User: The target is an antibiotic biosynthesis monooxygenase from an unclassified Nocardioides.

Target sequence: MLVVNRFRVSEHDVASFRARVEEAHALLAACAGYVEGTVGRNVDQPDLWLLTTRWANVGSYRRALSSYDVKLGAWELLGTALDEPSAYEVVEPGGELNEPLARET

Starting antibody Fv, numbered sequentially along each chain: VH: QVQLVQSGAEVKKPGSSVKVSCKASGGNFRFYAYSWVRQAPGQGLEYLGWIQPFDDETKYNEKFKGRVTITADKSTSTAYMELSSLRSEDTAVYYCARNGGAGLPGDNALAYWGQGTMVTVSS VL: DVVMTQSPLSLPVTLGQPASISCRSSQSLLRSNGDTALYWFQQRPGQSPRRLIYKASNRDSGVPDRFSGSGSGTDFTLKISRVEAEDVGVYYCMQSLQHPYTFGQGTKLEIK

Backbone model:
């Protein structure tokens, strides 16, 4: 499972954003089912940033976000992300797609 | 810019139900708590309860004895409050409000308010 | 429930003079993390409430600096250093320490 959060970050907020996103990423990385993650900055629009994380499954991602430490330390940052769909299935070359299901969360 | 836009005024008969919507913009909807507050004509503010859309956790003011149901639809970034078994004393303006920061519901409470929805219960 | 008691309930003020509104809680509003779960709201005639002060003393963005909050424990004060015509309305304190959150009765500020 792949999660992508994008952020609009003003020039004045970059230093504080970097500290906050690194802290949020570290909390997520300590959770069960975390695989990998990356923080990026758009090369053409320098005020556009992203945090991408990969998880073993949707259940591990949901449990990580519901944990006390992540709520306390990471939700403030994640709440500033663009309000858009963030959760993706990983699509491998030649792989089959899952049947679309209604999402409860 | 944070905005909360509520559904329009309602006129209801005693014993019926009303469901008020609150469409949120200006943040990642699921990470903020949403509260409902009412104000009867000429009266003060009365808290009804809150929802955390990430996990649908709710808390209700027990004064309403299960007549209030608060829900959220993450796909439309909309919170809802339903009040059942309406009586004339439920005539009020109903407000939704969002916390100022993502996280725990009691922290940074009620920073942004909707425009209010007048619900009139006529006998 | 935590009881929130405001005084005065009616506050006529001369333009340009200071105003002070008291709020008292039935129990301490201090959280274990050091935050105080006390908020102040303004409701102008015909409008939705607007938050002025969060966590007892922090002014929200866009709130004029003539508004200030102070106090701790159970006793809190909202001060307006110089009242302007636009300050007419009802002021509420609120606690978010315990569910259900509760409001004071309101203080109606009006110009003499």
């Amino acid at each position: 499972m792949l999660v992508v959060n994008r952020f609009r970050v003003s020039e004045h907020d970059v230093a504080s954003f970097r500290a906050r996103v690194e802290e949020a990423h570290a909390l997520l990385a300590a959770c069960a089912g975390y695989v990998e993650g990356t923080v990026g900055r758009n090369v053409d629009q320098p005020d556009l940033w992203l945090l991408t994380t990969r998880w073993a499954n949707v259940g591990s991602y949901r449990r990580a976000l519901s944990s006390y430490d992540v709520k306390l330390g990471a939700w403030e940052l994640l709440g500033t992300a663009l309000d858009e769909p963030s959760a993706y299935e990983v699509v491998e070359p030649g792989g089959e797609l899952n049947e679309p299901l209604a999402r409860e969360t | 810019q944070v905005q909360l836009v509520q559904s329009g005024a309602e006129v209801k008969k005693p014993g019926s139900s009303v469901k008020v919507s609150c469409k949120a913009s200006g943040g990642n909807f699921r990470f903020y708590a949403y509260s409902w507050v009412r104000q009867a004509p000429g009266q003060g503010l009365e808290y009804l309860g809150w929802i955390q859309p990430f996990d649908d956790e709710t808390k209700y003011n027990e004064k309403f004895k299960g007549r209030v149901t608060i829900t959220a639809d993450k796909s439309t970034s909309t919170a809802y409050m339903e009040l059942s078994s309406l009586r004339s004393e439920d005539t009020a303006v109903y407000y939704c409000a969002r916390n100022g920061g993502a996280g725990l519901p009691g922290d940074n409470a009620l920073a942004y308010w909707g425009q209010g929805t007048m619900v009139t219960v006529s006998s | 429930d935590v009881v929130m008691t405001q005084s005065p309930l009616s506050l006529p003020v001369t333009l340009g003079q200071p105003a002070s509104i008291s709020c008292r809680s039935s129990q301490s509003l201090l959280r274990s993390n050091g935050d105080t779960a006390l908020y102040w709201f303004q409701q102008r005639p015909g409008q939705s409430p607007r938050r002025l002060i969060y966590k007892a003393s922090n002014r929200d963005s866009g709130v004029p600096d003539r508004f200030s909050g102070s106090g701790s424990g159970t006793d809190f004060t909202l001060k307006i250093s110089r009242v302007e015509a636009e300050d007419v309305g009802v002021y509420y304190c609120m606690q978010s320490l315990q569910h259900p959150y509760t409001f004071g009765q309101g203080t109606k500020l009006e110009i003499k």

Advisor: Every structure and binding outcome here is a prediction, with no measurement behind it.

User: Heavy Q52 rests on target W75, and heavy F54 on target L65 and W75. How does a candidate with Q52M and F54Y compare with the start?

Advisor: It probably underperforms, so the start remains the incumbent. No reliable binding geometry emerges, and neither change can be blamed alone.

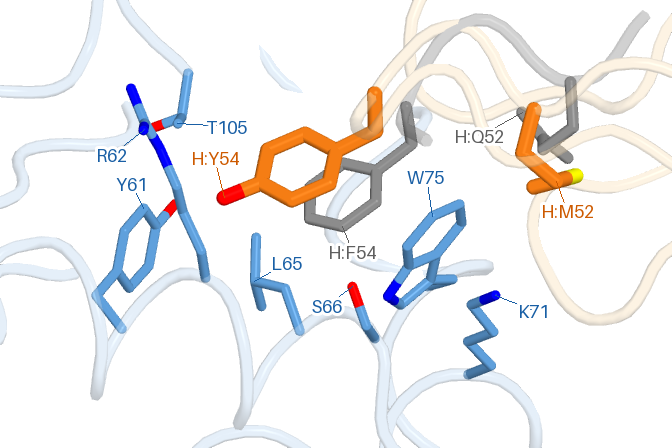
Heavy Q52M and F54Y near target L65 and W75, with old side chains gray, new ones orange and target residues blue. These views use one predicted model apiece and draw its polar contacts as dashes; only those that persist from model to model count as bonds in the text.

User: Heavy L104, in CDR-H3, has no consistent target contact. Suppose L104F is introduced: what happens to binding?

Advisor: It likely improves, and this candidate becomes the incumbent. F104 lies against target Y68 and K71, while heavy N28 gains a hydrogen bond to the target's L78 backbone. A flat ring seems to cover this helical patch better than leucine.

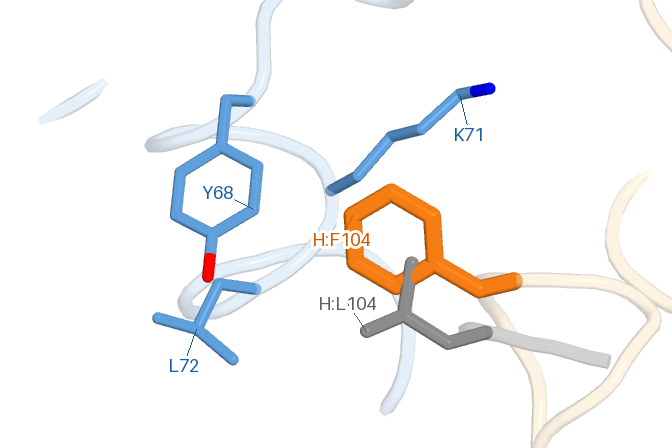
Heavy L104F beside target Y68, K71 and L72.

User: With heavy F104 on target Y68 and K71, does F104W outperform the incumbent?

Advisor: No, it is predicted to underperform. Tryptophan finds no stable contact, heavy Q52 leaves target W75, and heavy N28 loses its new bond. The double ring may be too bulky here.

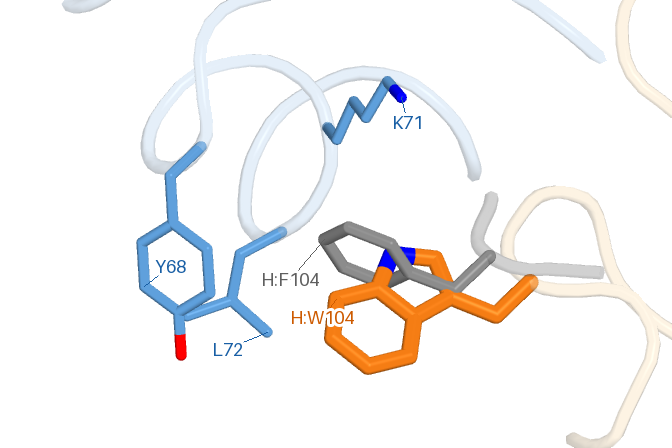
Heavy F104W beside target Y68, K71 and L72.

User: Heavy Y32 touches target G79 and hydrogen-bonds to its backbone, while heavy A102 meets target W75. Do Y32F and A102T together tighten binding?

Advisor: Yes, predicted binding is tighter, and both carry forward. F32 stays on G79 without the bond, and T102 only grazes the helix. Neighboring heavy G103 gains two hydrogen bonds through its backbone to target K71. A better-seated CDR-H3 may explain the gain, though neither change earns separate credit.

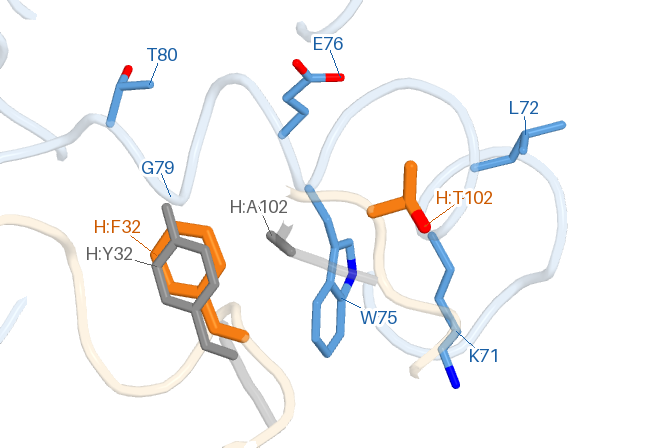
Heavy Y32F and A102T near target K71, W75 and G79.

User: Heavy F32 sits on target G79, and heavy G101 brushes target E76. Does F32S with G101N raise, lower or preserve binding?

Advisor: The pair lowers predicted binding. N101 contacts E76 and G79, and heavy N28 gains bonds to the target backbone, but S32 merely skims target W75 and heavy G103 loses one bond to target K71. Losing the ring and that bond plausibly outweighs the additions.

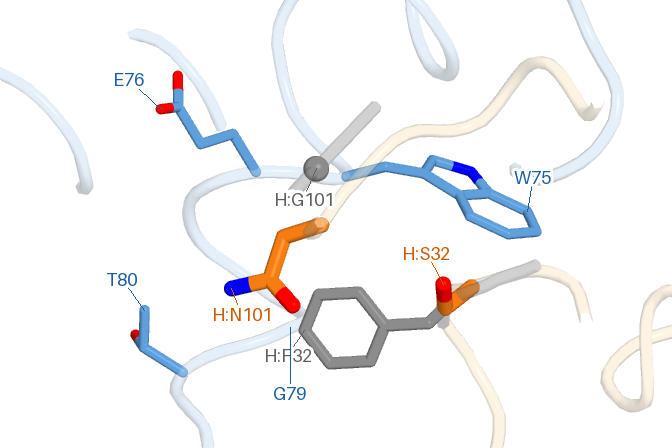
Heavy F32S and G101N near target W75, E76 and G79.

User: Heavy F31, in CDR-H1, nestles against target L65, W75, L78 and G79. Does F31L make a weaker binder?

Advisor: Not weaker, just about equivalent in the predictions, so F31 stays. Leucine loses L65 but keeps the other partners, suggesting that aromaticity is dispensable here.

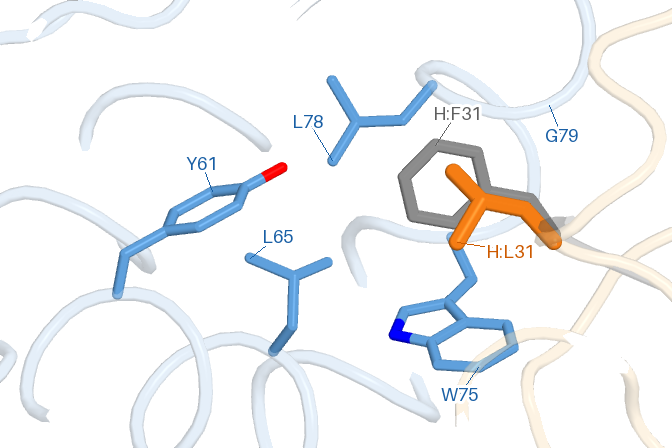
Heavy F31L among target L65, W75, L78 and G79.

User: Heavy F104 now touches target Y68, K71 and L72. How does F104Y compare with the incumbent?

Advisor: It probably underperforms. Tyrosine keeps the same partners, and heavy G101 gains a backbone bond with target E76, so the contacts do not explain the decline.

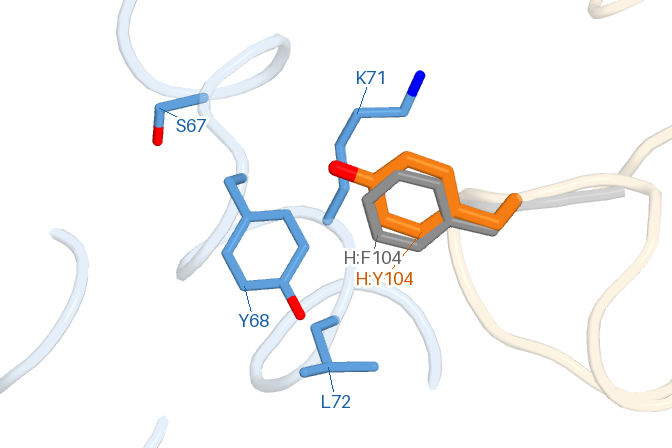
Heavy F104Y beside target Y68, K71 and L72.

User: Heavy N28 lies on target G79, their backbones hydrogen-bonded. What happens to binding with N28M?

Advisor: Probably little change at all, and N28 stays. Methionine keeps both interactions, presumably because a bond between backbones needs no particular side chain.

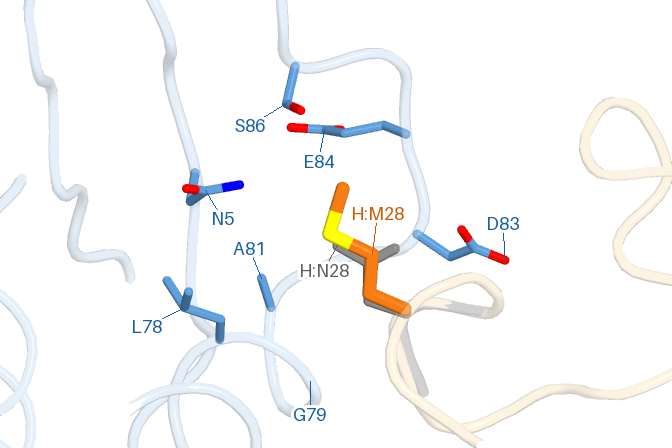
Heavy N28M near target L78, G79 and A81.

User: Heavy G103 bonds to target K71 through its backbone. Does G103L outperform the incumbent?

Advisor: No, it is predicted to underperform badly. Leucine touches target L72 and heavy T102 gains contacts, but the K71 bonds vanish. Heavy F104 also leaves target Y68 and K71, and heavy Q52 leaves target W75. A side chain here probably prevents the loop's close approach to the helix.

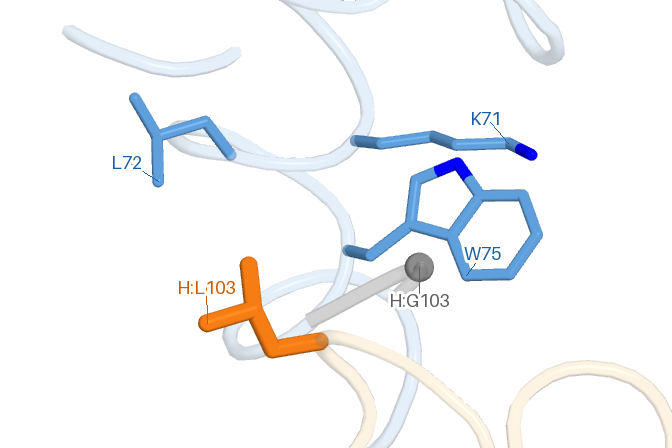
Heavy G103L beside target K71, L72 and W75.

User: Heavy F31 covers target L65, W75, L78 and G79. Does the F31I candidate bind more tightly?

Advisor: No, modelled binding is far weaker. The antibody shifts, isoleucine meets only target W75 and E76, and the backbone bonds from heavy N28 and F29 to target G79 and D83 give way to other contacts. Since leucine is tolerated, isoleucine's branching next to the backbone may be the problem.

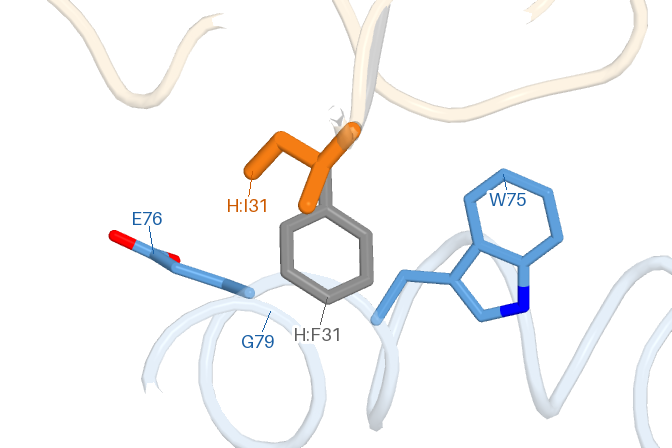
Heavy F31I near target W75, E76 and G79, with the old binder overlaid on the new pose.

User: Heavy F31 occupies that same patch, and heavy G103 bonds to target K71. Does F31L with G103E raise, lower or preserve binding?

Advisor: It sharply lowers predicted binding, leaving no trustworthy pose. F31L alone is about neutral, which points to G103E. Glutamate could in principle pair with lysine, but there is probably no room for it.

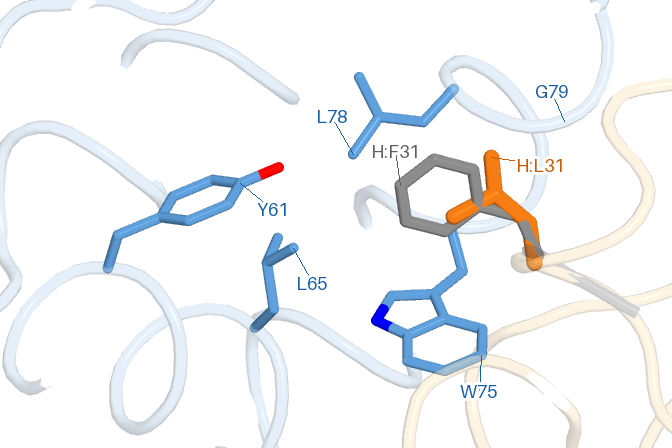
Heavy F31L near target L65, W75 and L78, with the candidate overlaid on the earlier pose.

User: Heavy Q52, in CDR-H2, leans on target W75. Does Q52I make a weaker binder?

Advisor: Not weaker; it is predicted to be stronger, and becomes the incumbent. I52 keeps the W75 contact, while heavy N28 adds target A81 and heavy F31 loses target G79. A hydrocarbon side chain probably suits the indole ring better than a polar amide does.

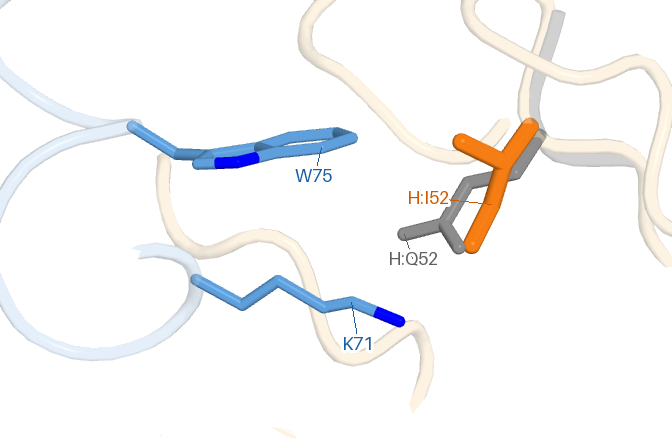
Heavy Q52I beside target K71 and W75.

User: Heavy F31 now contacts target L65, W75 and L78. Suppose F31S is introduced: what happens to binding?

Advisor: It probably weakens greatly, and the antibody cannot be placed with confidence. Small, polar serine presumably leaves this hydrophobic patch uncovered.

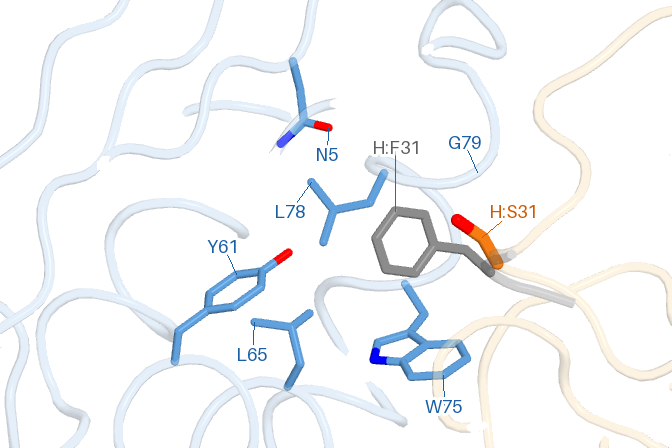
Heavy F31S near target L65, W75 and L78, with the candidate overlaid on the earlier pose.

User: Heavy G103 still hydrogen-bonds to target K71. Does G103A outperform the incumbent?

Advisor: No, it is expected to underperform. Alanine touches target K71 and W75 but loses the hydrogen bonds. Even a methyl group seems to disturb the backbone's fit, though less severely than larger side chains.

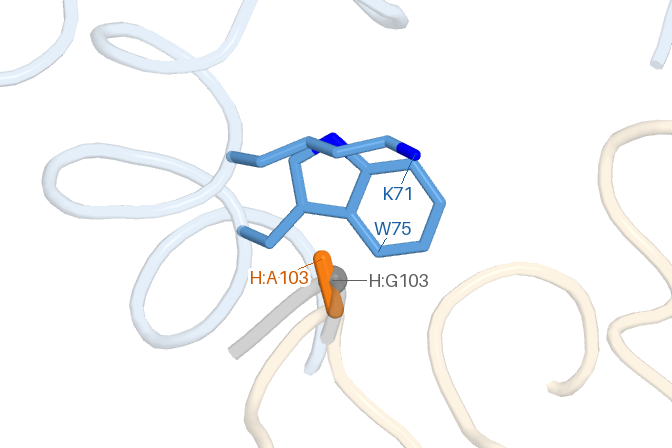
Heavy G103A beside target K71 and W75.

User: Heavy G27 grazes target G79, A81 and D83, and the heavy F29 backbone bonds to D83. Do G27H and F29N together tighten binding?

Advisor: No, computed binding is much weaker, with no dependable pose. Losing glycine's flexibility or phenylalanine's bulk could reshape CDR-H1, but their effects cannot be separated.

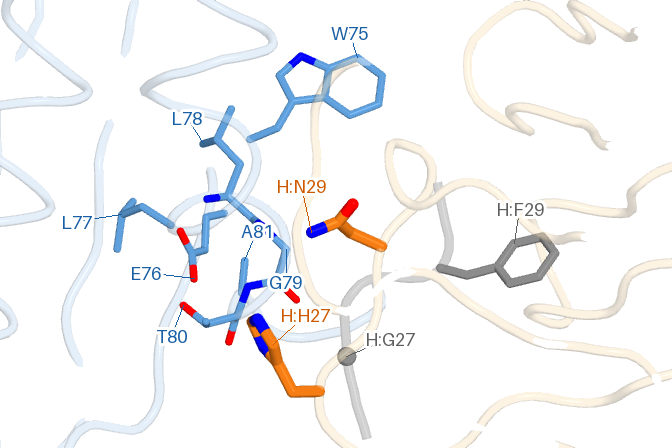
Heavy G27H and F29N near target G79 and A81, with the candidate overlaid on the earlier pose.

User: With heavy I52 in place and heavy F31 on target L65, W75 and L78, does F31L raise, lower or preserve binding?

Advisor: It preserves predicted binding, and the incumbent stands. Leucine trades L65 for target G79, and the heavy F54 backbone gains a bond to target R62. Leucine again seems to cover enough of the patch.

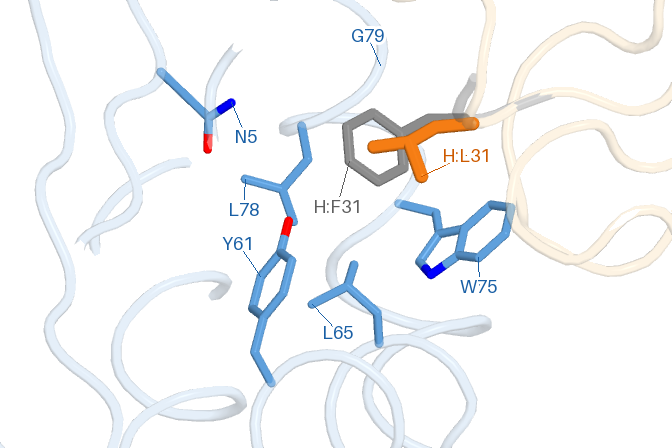
Heavy F31L among target L65, W75, L78 and G79.

User: Starting from those same heavy F31 contacts, does F31G make a weaker binder?

Advisor: Yes, a far weaker one by prediction, with no convincing placement on the target. Glycine offers no side chain to pack and may also loosen the loop.

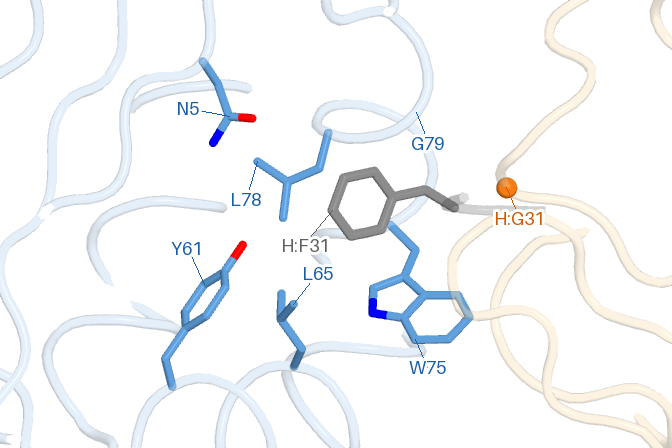
Heavy F31G near target L65, W75 and L78.

User: Which candidate ranks best overall?

Advisor: The one carrying heavy Y32F, Q52I, A102T and L104F, with the light chain unchanged. It is predicted to bind far better than the start, through a confidently modelled interface.

Its sequence: VH: QVQLVQSGAEVKKPGSSVKVSCKASGGNFRFFAYSWVRQAPGQGLEYLGWIIPFDDETKYNEKFKGRVTITADKSTSTAYMELSSLRSEDTAVYYCARNGGTGFPGDNALAYWGQGTMVTVSS VL: DVVMTQSPLSLPVTLGQPASISCRSSQSLLRSNGDTALYWFQQRPGQSPRRLIYKASNRDSGVPDRFSGSGSGTDFTLKISRVEAEDVGVYYCMQSLQHPYTFGQGTKLEIK

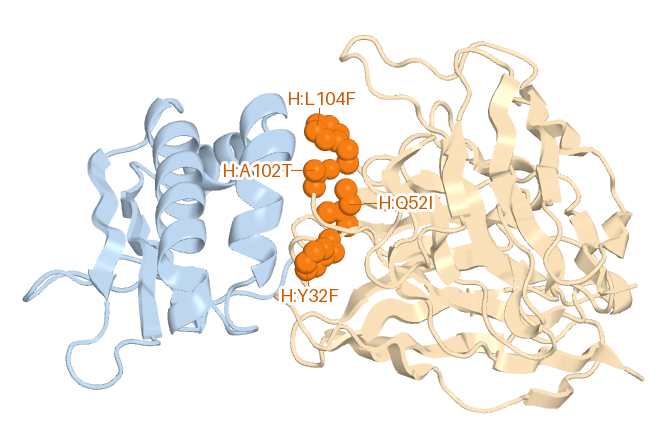
The whole final complex, with the target pale blue, the binder pale orange and side chains that differ from the start as orange spheres.

User: What does this target want from a binder?

Advisor: The predictions favor hydrophobic heavy-chain packing around target W75: phenylalanine or leucine at heavy 31 and isoleucine at heavy 52. Heavy F54 extends that cover to target Y61, R62 and L65, though it is never varied alone. Against target Y68, K71 and L72, heavy 104 does better with phenylalanine than with leucine, tyrosine or tryptophan. Heavy F32 and T102 are favored as a pair.

They also favor close backbone contact, from heavy G103 to target K71, heavy 28 to target G79, and heavy F29 to target D83. Heavy 28 accepts asparagine or methionine, whereas heavy 103 wants glycine. The predictions argue against any side chain there, against isoleucine, serine or glycine at heavy 31, and against the heavy pairs Q52M with F54Y, F32S with G101N, and G27H with F29N.